# A two-helix minibinder against a DUF983 protein

The target is a DUF983 domain-containing protein from Candidatus Paracaedibacteraceae. Its site is a long, mostly hydrophobic helical surface with charged residues at either end.

Target sequence: MTTPLPTTLKRGFLRTCPSCGQAKMFNGYLKIQDQCGKCNLDFDSIRSDDAPAYFTIAIVGHIVLPAASYVEFTYSPSLMTHILVWPPVITGLTLGLLPYIKGMMMAVTWVVKGRKKN

Starting binder, 64 residues: NILFELFKYFYSEAPKTYKIAKKIIKELEDDDDDEDEVELKAVIIANILLIIKIIIKLKELKHQ

In silico complex, binder last:
């Protein structure tokens, strides 16, 4: 119950139970289980709304926006070149980040709700 | 600082772009109730649109 906040957030980021850290929250890529198999934490009660989406957009933007600015100032490619290049980059970054951001946001939600399991 | 102005624009446009992308995906995926996949697709599309908007704005600023 007194787990340090950094440890709780790390558990969420690694897609494990924020309370015990001994079971996975996800059944598959983004599918969230109903509850922890070890400590019975109700994962459905700590599910975030759109927050993981907004944070993922911001993080990907912080990577891609400076990179796109650099490419535009250095090479000045056509708009069509940007349209062909950035979708694969953004897709890859989002696929790698979203499940981890979602897990972390569930840990935050659990902490905000008072760290209640039952 | 031009990078700062681009980030301001990005953050102002991100919520509405995401909502539009999510709405469009839900209309196109009429039998898919998996909210997690809609979320993934909406984030990808929103970021692509946002980066394109940023590039258009950047090209406009270069011509001023």
């Amino acid at each position: 119950m007194t787990t340090p906040l950094p440890t709780t957030l790390k558990r969420g980021f690694l897609r494990t139970c924020p309370s015990c850290g001994q079971a996975k929250m996800f059944n598959g890529y983004l599918k969230i289980q109903d509850q922890c198999g070890k400590c019975n934490l109700d994962f459905d009660s700590i599910r975030s709304d759109d927050a993981p989406a907004y944070f993922t957009i911001a993080i990907v933007g912080h990577i891609v926006l400076p990179a796109a600015s650099y490419v535009e100032f250095t090479y000045s490619p056509s708009l069509m070149t940007h349209i062909l290049v950035w979708p694969p980059v953004i897709t890859g970054l989002t696929l790698g980040l979203l499940p981890y951001i979602k897990g972390m946001m569930m840990a935050v939600t659990w902490v905000v709700k008072g760290r209640k399991k039952n | 600082n031009i990078l700062f102005e681009l980030f301001k624009y990005f953050y102002s446009e991100a919520p509405k772009t995401y909502k539009i992308a999510k709405k469009i995906i839900k209309e196109l995926e009429d039998d898919d109730d998996d909210e997690d996949e809609v979320e993934l697709k909406a984030v990808i599309i929103a970021n692509i649109l946002l980066i394109i908007k940023i590039i258009i704005k950047l090209k406009e600023l270069k011509h001023q």

All structures and all changes in binding described here come from computation, with no experimental measurement. Each step mutates the binder and compares it with the parent sequence, the best design up to that point.

## The inner face of helix 2 and its flanks

Step 1 is Asp36Glu. Early in the binder's helix 2, Asp36 rests against target Leu30 and forms salt bridges with target Arg47 and Lys102. No change in binding is predicted, and the parent stays. Glutamate keeps Leu30 and Arg47 but lets go of Lys102, so that bridge appears dispensable in this setting.

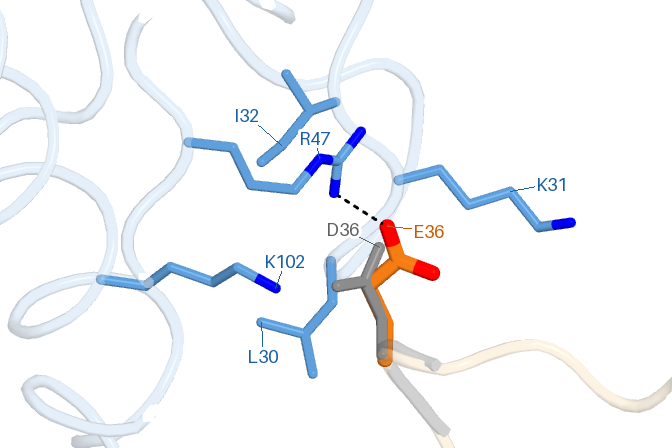
Asp36Glu near target Leu30, Arg47 and Lys102, with the old side chain gray, the new one orange and the target blue. Throughout, dashed lines are the polar contacts of just the one model drawn; only those that persist from model to model count as bonds in the text.

One turn along, step 2 makes Leu40Arg, replacing a leucine that lies against target Leu95 and Leu98. The mutation is predicted to be harmless but is not adopted. Arginine touches target Tyr29 and Leu95, probably using its long aliphatic stem, while binder Asp36 gains contact with target Lys31 and a hydrogen bond to the backbone of target Ile32.

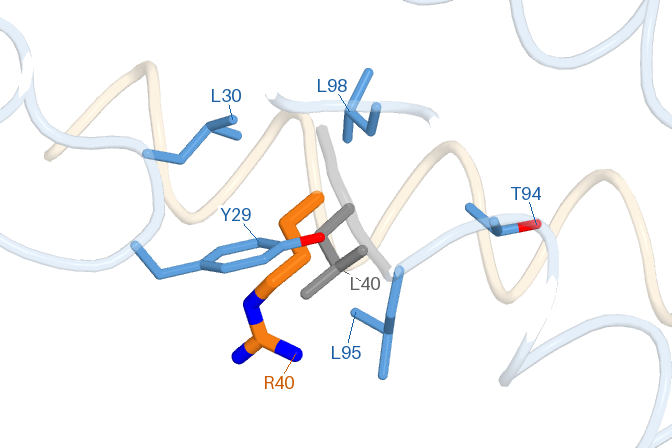
Leu40Arg beside target Tyr29, Leu95 and Leu98.

Step 3, Lys22Met/Asp36Asn, removes the salt bridge from helix 1 to target Asp50, together with those from binder Asp36. The modelled interaction is about as strong as before, leaving the parent in place. Methionine finds no lasting partner, but asparagine hydrogen-bonds to target Lys102 and the backbone of target Leu30, which may compensate for the lost charge pairing.

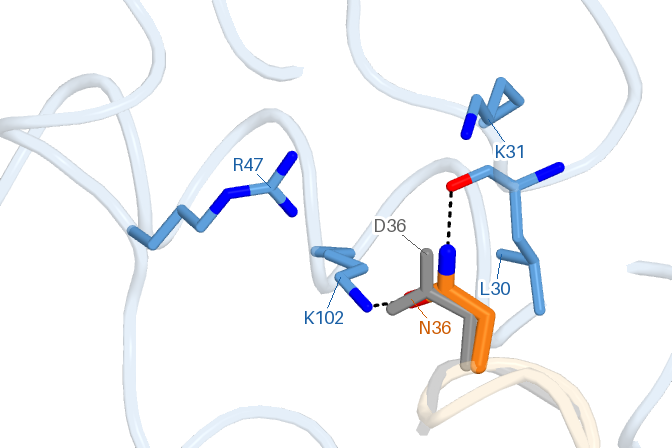
Asp36Asn with target Leu30, Arg47 and Lys102.

Step 4 is Val43Trp/Ile54Tyr. Binder Val43 sits among target Ala53, Thr56, Ile57 and Thr94, and binder Ile54 touches target Leu65. A large loss is predicted, and the pair is discarded. Tryptophan adds contact with target Val60 and a hydrogen bond to the Ala53 backbone, and tyrosine hydrogen-bonds to target Ser69. However, binder Leu6 loses target Leu65, and binder Phe7 loses target His62 and Pro66. The added bulk may lever helix 1 away, although neither mutation can be singled out.

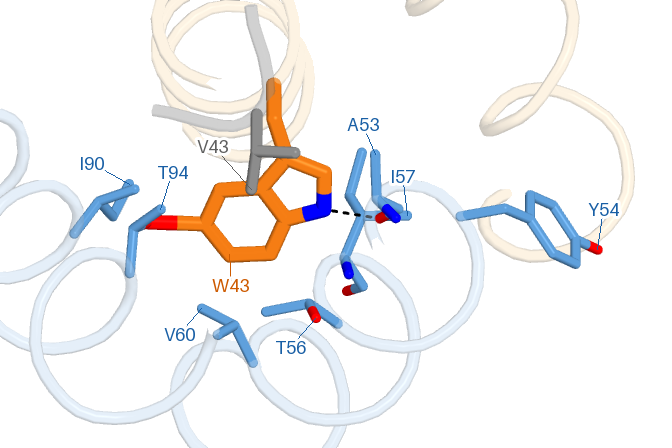
Val43Trp among target Ala53, Thr56, Ile57, Val60 and Thr94.

## Polar contacts along both helices

In step 5, Tyr11Glu replaces a helix 1 tyrosine that leans on target His62 and hydrogen-bonds to it. Predicted binding holds steady, and the parent is retained. Glutamate hardly reaches the histidine, suggesting that the tyrosine contributes little.

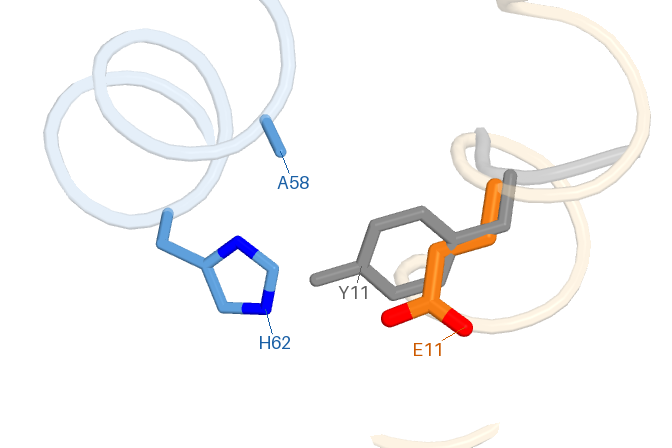
Tyr11Glu near target Ala58 and His62.

Step 6, Tyr11Asn/Ile48Thr, changes the same tyrosine and a helix 2 isoleucine that contacts target Pro87 and Ile90. The pair is expected neither to help nor to hurt and is set aside. Asparagine only grazes target His62, while threonine keeps Pro87 and loses Ile90. Neither position seems to require a large side chain.

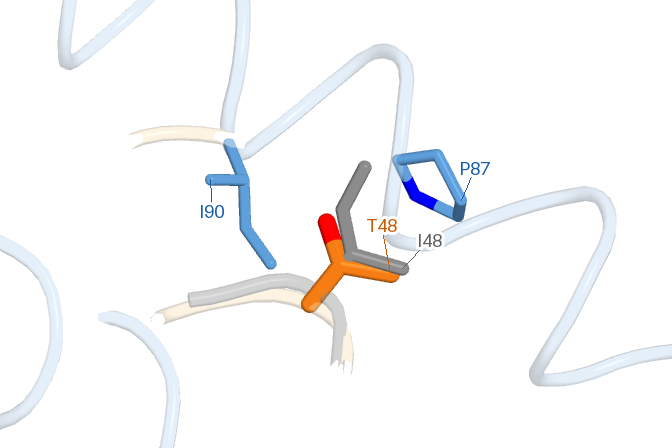
Ile48Thr facing target Pro87 and Ile90.

Near the binder's C-terminus, step 7 makes Lys62Asn. The lysine forms a salt bridge with target Glu72, hydrogen-bonds to its backbone and to target Ser76, and touches target Phe73. There is no predicted gain or loss, so lysine stays. Asparagine hydrogen-bonds to Glu72 and Ser76 and still meets Phe73, so a neutral polar group apparently suffices.

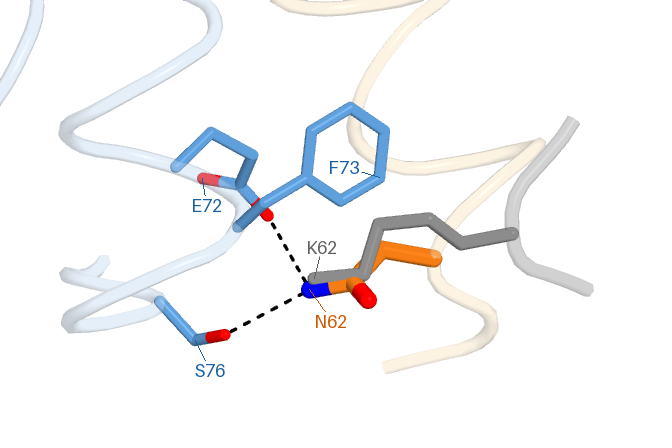
Lys62Asn with target Glu72, Phe73 and Ser76.

Step 8 is Asn47Tyr, midway along helix 2. The asparagine contacts target Ile57, Val60 and Ile90 and hydrogen-bonds to the Ile57 backbone. The variant is predicted to bind about as well as the parent and does not replace it. Tyrosine preserves these interactions and adds a hydrogen bond to the backbone of target Gly61. Binder residues 43, 44 and 48 each lose some packing, which may cancel the benefit.

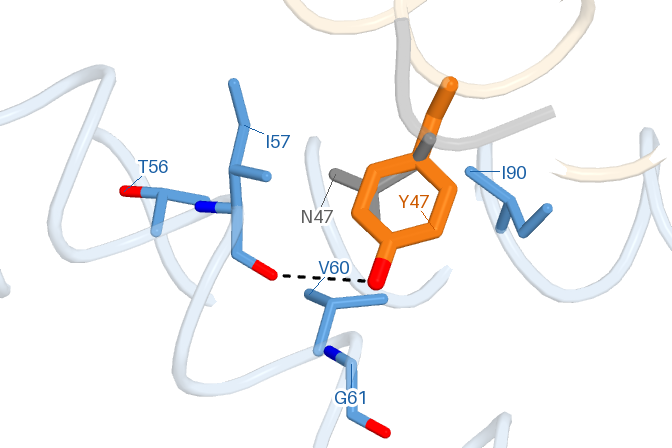
Asn47Tyr among target Ile57, Val60, Gly61 and Ile90.

Step 9, Pro15Asp, alters a helix 1 proline that only brushes target Tyr54. The modelled interaction is essentially unchanged, and proline remains. Aspartate packs against Tyr54 and hydrogen-bonds to it, but a bond at the edge of an interface may offer little over one to water.

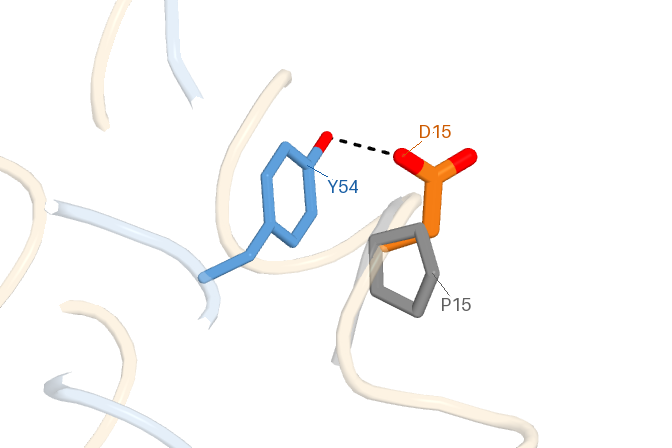
Pro15Asp next to target Tyr54.

Step 10 makes Tyr18Phe. This binder tyrosine hydrogen-bonds to target Asp50 and lies across it and target Ala53, Tyr54 and Ile57. Removing the hydroxyl is predicted to be harmless, though the change is not kept. Phenylalanine gives up the hydrogen bond and Tyr54 but retains the other packing, so the ring probably supplies whatever this position contributes.

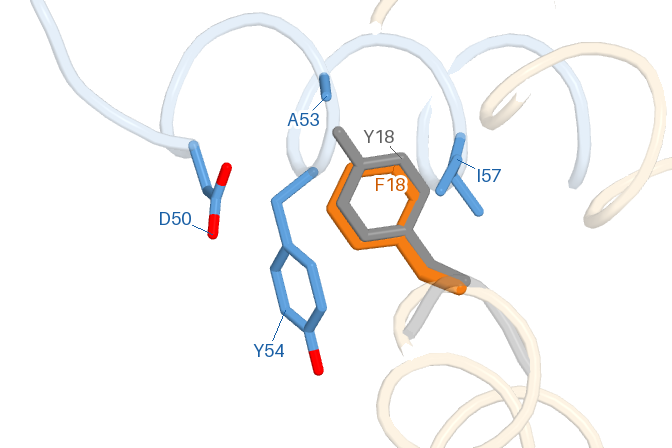
Tyr18Phe against target Asp50, Ala53, Tyr54 and Ile57.

## The early turns of helix 2

Step 11, Asp36Tyr/Leu40Pro, replaces the aspartate paired with target Arg47 and Lys102 and the leucine touching target Leu95 and Leu98. Predicted binding is level with the parent, which stands. Tyrosine lies against target Leu30 and Lys31, and proline against Leu30 and Leu98. New packing may offset the missing salt bridges, and proline may be tolerated because it falls early in the helix.

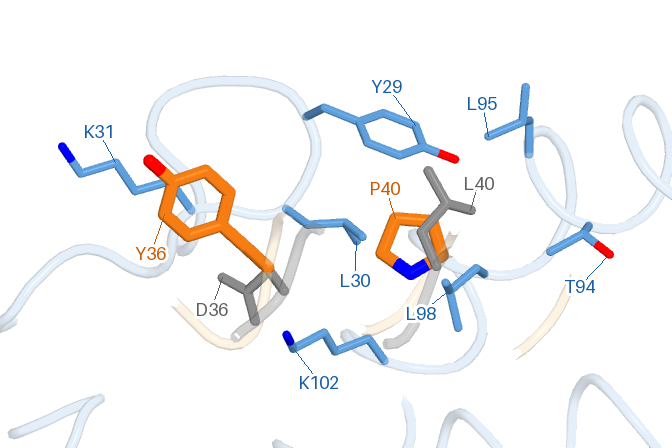
Asp36Tyr/Leu40Pro near target Leu30, Lys31, Leu95, Leu98 and Lys102.

In step 12, Leu40Gly removes the side chain that meets target Leu95 and Leu98. The result is a predicted gain, and this design becomes the parent sequence. Glycine scarcely touches the target, but binder Asp36 now contacts target Lys31 and hydrogen-bonds to the backbone of target Ile32. Those contacts also appeared with Leu40Arg, without a gain, so they cannot be the whole explanation. Having no side chain here may let the helix settle more comfortably.

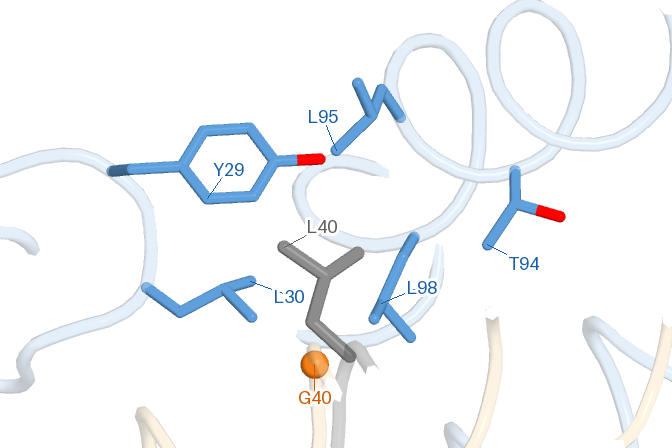
Leu40Gly opposite target Leu30, Leu95 and Leu98.

Step 13 is Val43Thr. In the current parent, the valine touches target Ala53, Thr56, Thr94 and Leu98. The modelled interaction gets stronger, and threonine is carried forward with Gly40. It keeps those neighbors and also reaches target Ile57. Threonine is close to valine in size, and its hydroxyl may suit a pocket lined partly by target threonines, although no hydrogen bond from it is seen.

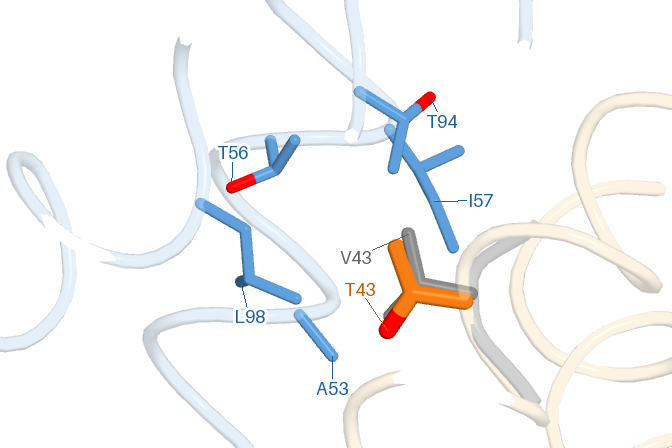
Val43Thr among target Ala53, Thr56, Ile57, Thr94 and Leu98.

## Helix 1 and the far end of helix 2

Step 14 combines Phe10His/Ile56Lys. Binder Phe10 covers target Ile57, Ala58, Gly61 and Leu65, while binder Ile56 touches target Leu79. The variant is predicted to bind better and becomes the parent. Histidine keeps all of that packing except Ala58, and lysine still touches Leu79. Binder Leu3 gains target Leu65 and Pro66, binder Ile44 regains target Thr91, and binder Tyr11 leaves target His62. A reseating of helix 1 could explain the gain, but the contributions of the two mutations cannot be separated.

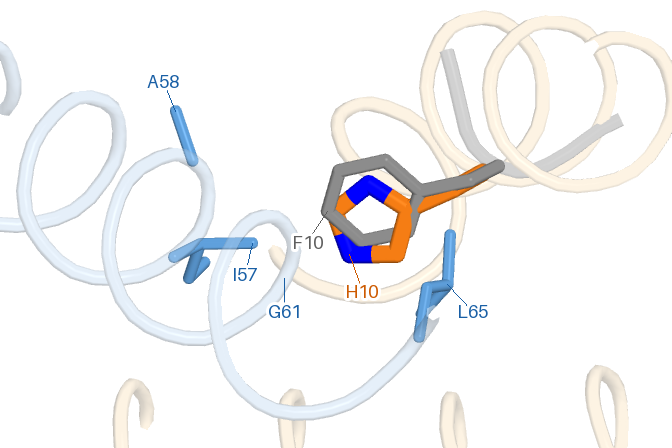
Phe10His over target Ile57, Ala58, Gly61 and Leu65.

Step 15, Lys59Glu, reverses the charge of a binder lysine that pairs with target Glu72, touches target Leu79 and hydrogen-bonds to the backbone of target Pro77. The change is predicted to make little difference and is not retained. Glutamate loses these interactions and sits near the like-charged Glu72, while binder residues 55 and 56 lose Leu79. The contacts do not explain why this is tolerated.

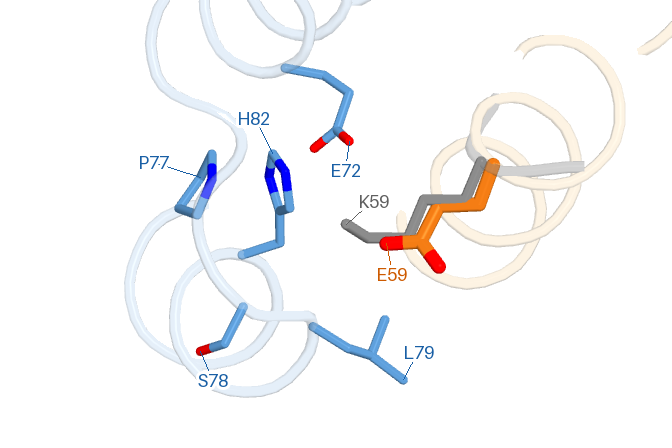
Lys59Glu near target Glu72, Pro77 and Leu79.

Step 16 makes Ile55Val, shortening a binder side chain that rests on target Leu79 and His82. No appreciable change is predicted, so the parent keeps isoleucine. Valine reaches the same residues, suggesting that the extra carbon is unnecessary in this setting.

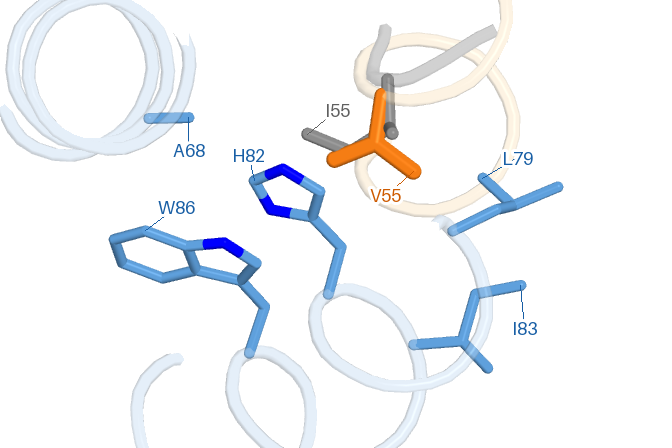
Ile55Val beside target Leu79 and His82.

## The middle of helix 2 and the preceding loop

Step 17 is Thr43Ile/Ile51Val. Binder Thr43 lies among target Ala53, Thr56, Thr94 and Leu98, and binder Ile51 meets target Val64, Trp86 and Ile90. The modelled interaction gets weaker, and the pair is rejected. Isoleucine keeps the threonine's neighbors, but valine no longer reaches Val64, and binder Tyr18 loses its hydrogen bond to target Asp50. Crowding at 43, a gap at 51, or both could be responsible.

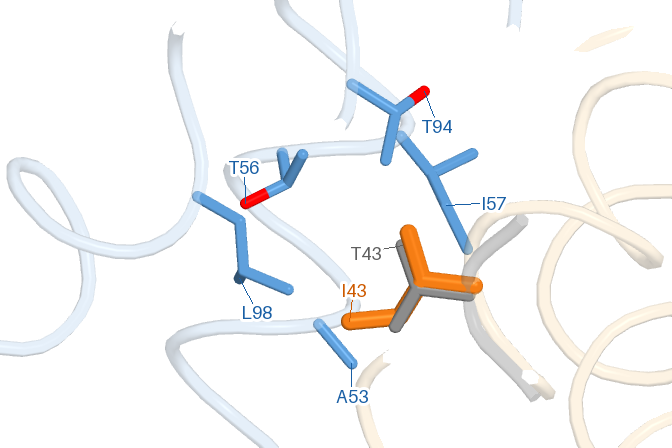
Thr43Ile among target Ala53, Thr56, Thr94 and Leu98.

Step 18 joins Asp36Glu/Ile55Val. Binder Asp36 now touches target Leu30 and Lys31, hydrogen-bonds to the Ile32 backbone and pairs with Arg47 and Lys102, while binder Ile55 rests on target Leu79 and His82. Together the mutations are expected to hurt, and the parent stays. Valine keeps its contacts, whereas glutamate loses the Ile32 hydrogen bond and the Lys102 bridge. Ile55Val alone was neutral in this parent, which points to Glu36 or the combination. Glutamate was tolerated in step 1, but the aspartate then had no bond to Ile32 to lose.

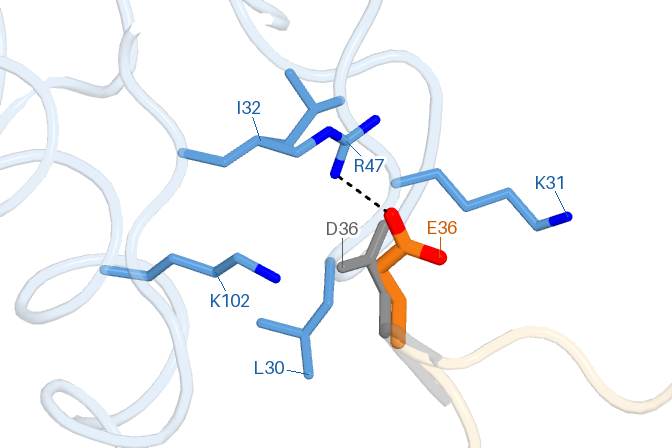
Asp36Glu with target Leu30, Lys31, Ile32, Arg47 and Lys102.

Step 19, Asp34Glu, lengthens a binder loop residue that barely reaches target Lys31. Predicted binding stays much the same, and the parent is kept. Glutamate packs against Lys31 and forms a salt bridge with it, but pairing between flexible loop side chains probably adds little.

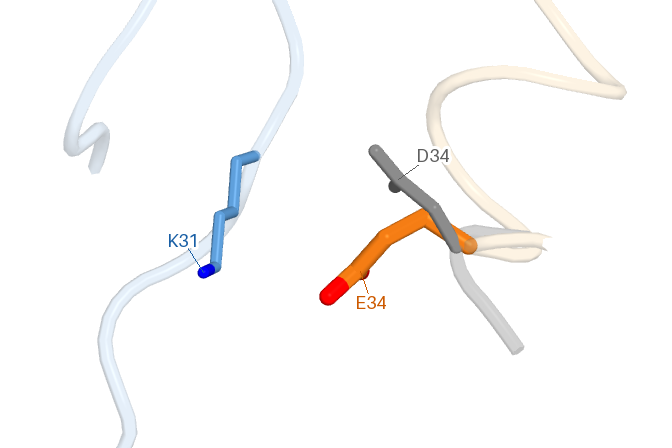
Asp34Glu next to target Lys31.

## The complex as a whole

The best design is the one from step 14, carrying Phe10His/Leu40Gly/Val43Thr/Ile56Lys. It is predicted to bind far better than the starting binder, and its interface is modelled with confidence.

Final sequence: NILFELFKYHYSEAPKTYKIAKKIIKELEDDDDDEDEVEGKATIIANILLIIKIIKKLKELKHQ

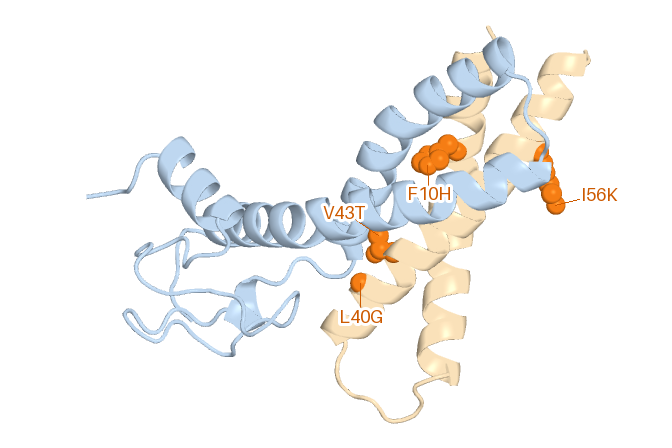
The final complex, with the target pale blue, the binder pale orange and side chains that differ from the start as orange spheres.

## What the target wants from a binder

The predictions favor a hydrophobic stripe along helix 2. Binder Ile44, Ile48, Ile51 and Ile55 cover the target from Leu95 through Ile90 and Trp86 to Leu79, while Leu3, Leu6 and Phe7 of helix 1 gather around target Leu65. Many of these positions were never mutated, so their role is inferred from contacts.

Small residues are favored early in helix 2, with glycine at binder position 40 and threonine at 43. Histidine at 10 and lysine at 56 are favored as a pair. With Gly40 present, aspartate is the safer choice at 36, where it engages the target's Ile32 backbone, Arg47 and Lys102.

Binder positions 11, 15, 22, 34, 59 and 62 appear permissive, and added polar contacts at the rim bring no predicted gain. The combinations to avoid are bulky aromatics at 43 and 54, a larger residue at 43 with a smaller one at 51, and, in the final design, glutamate at 36 with valine at 55.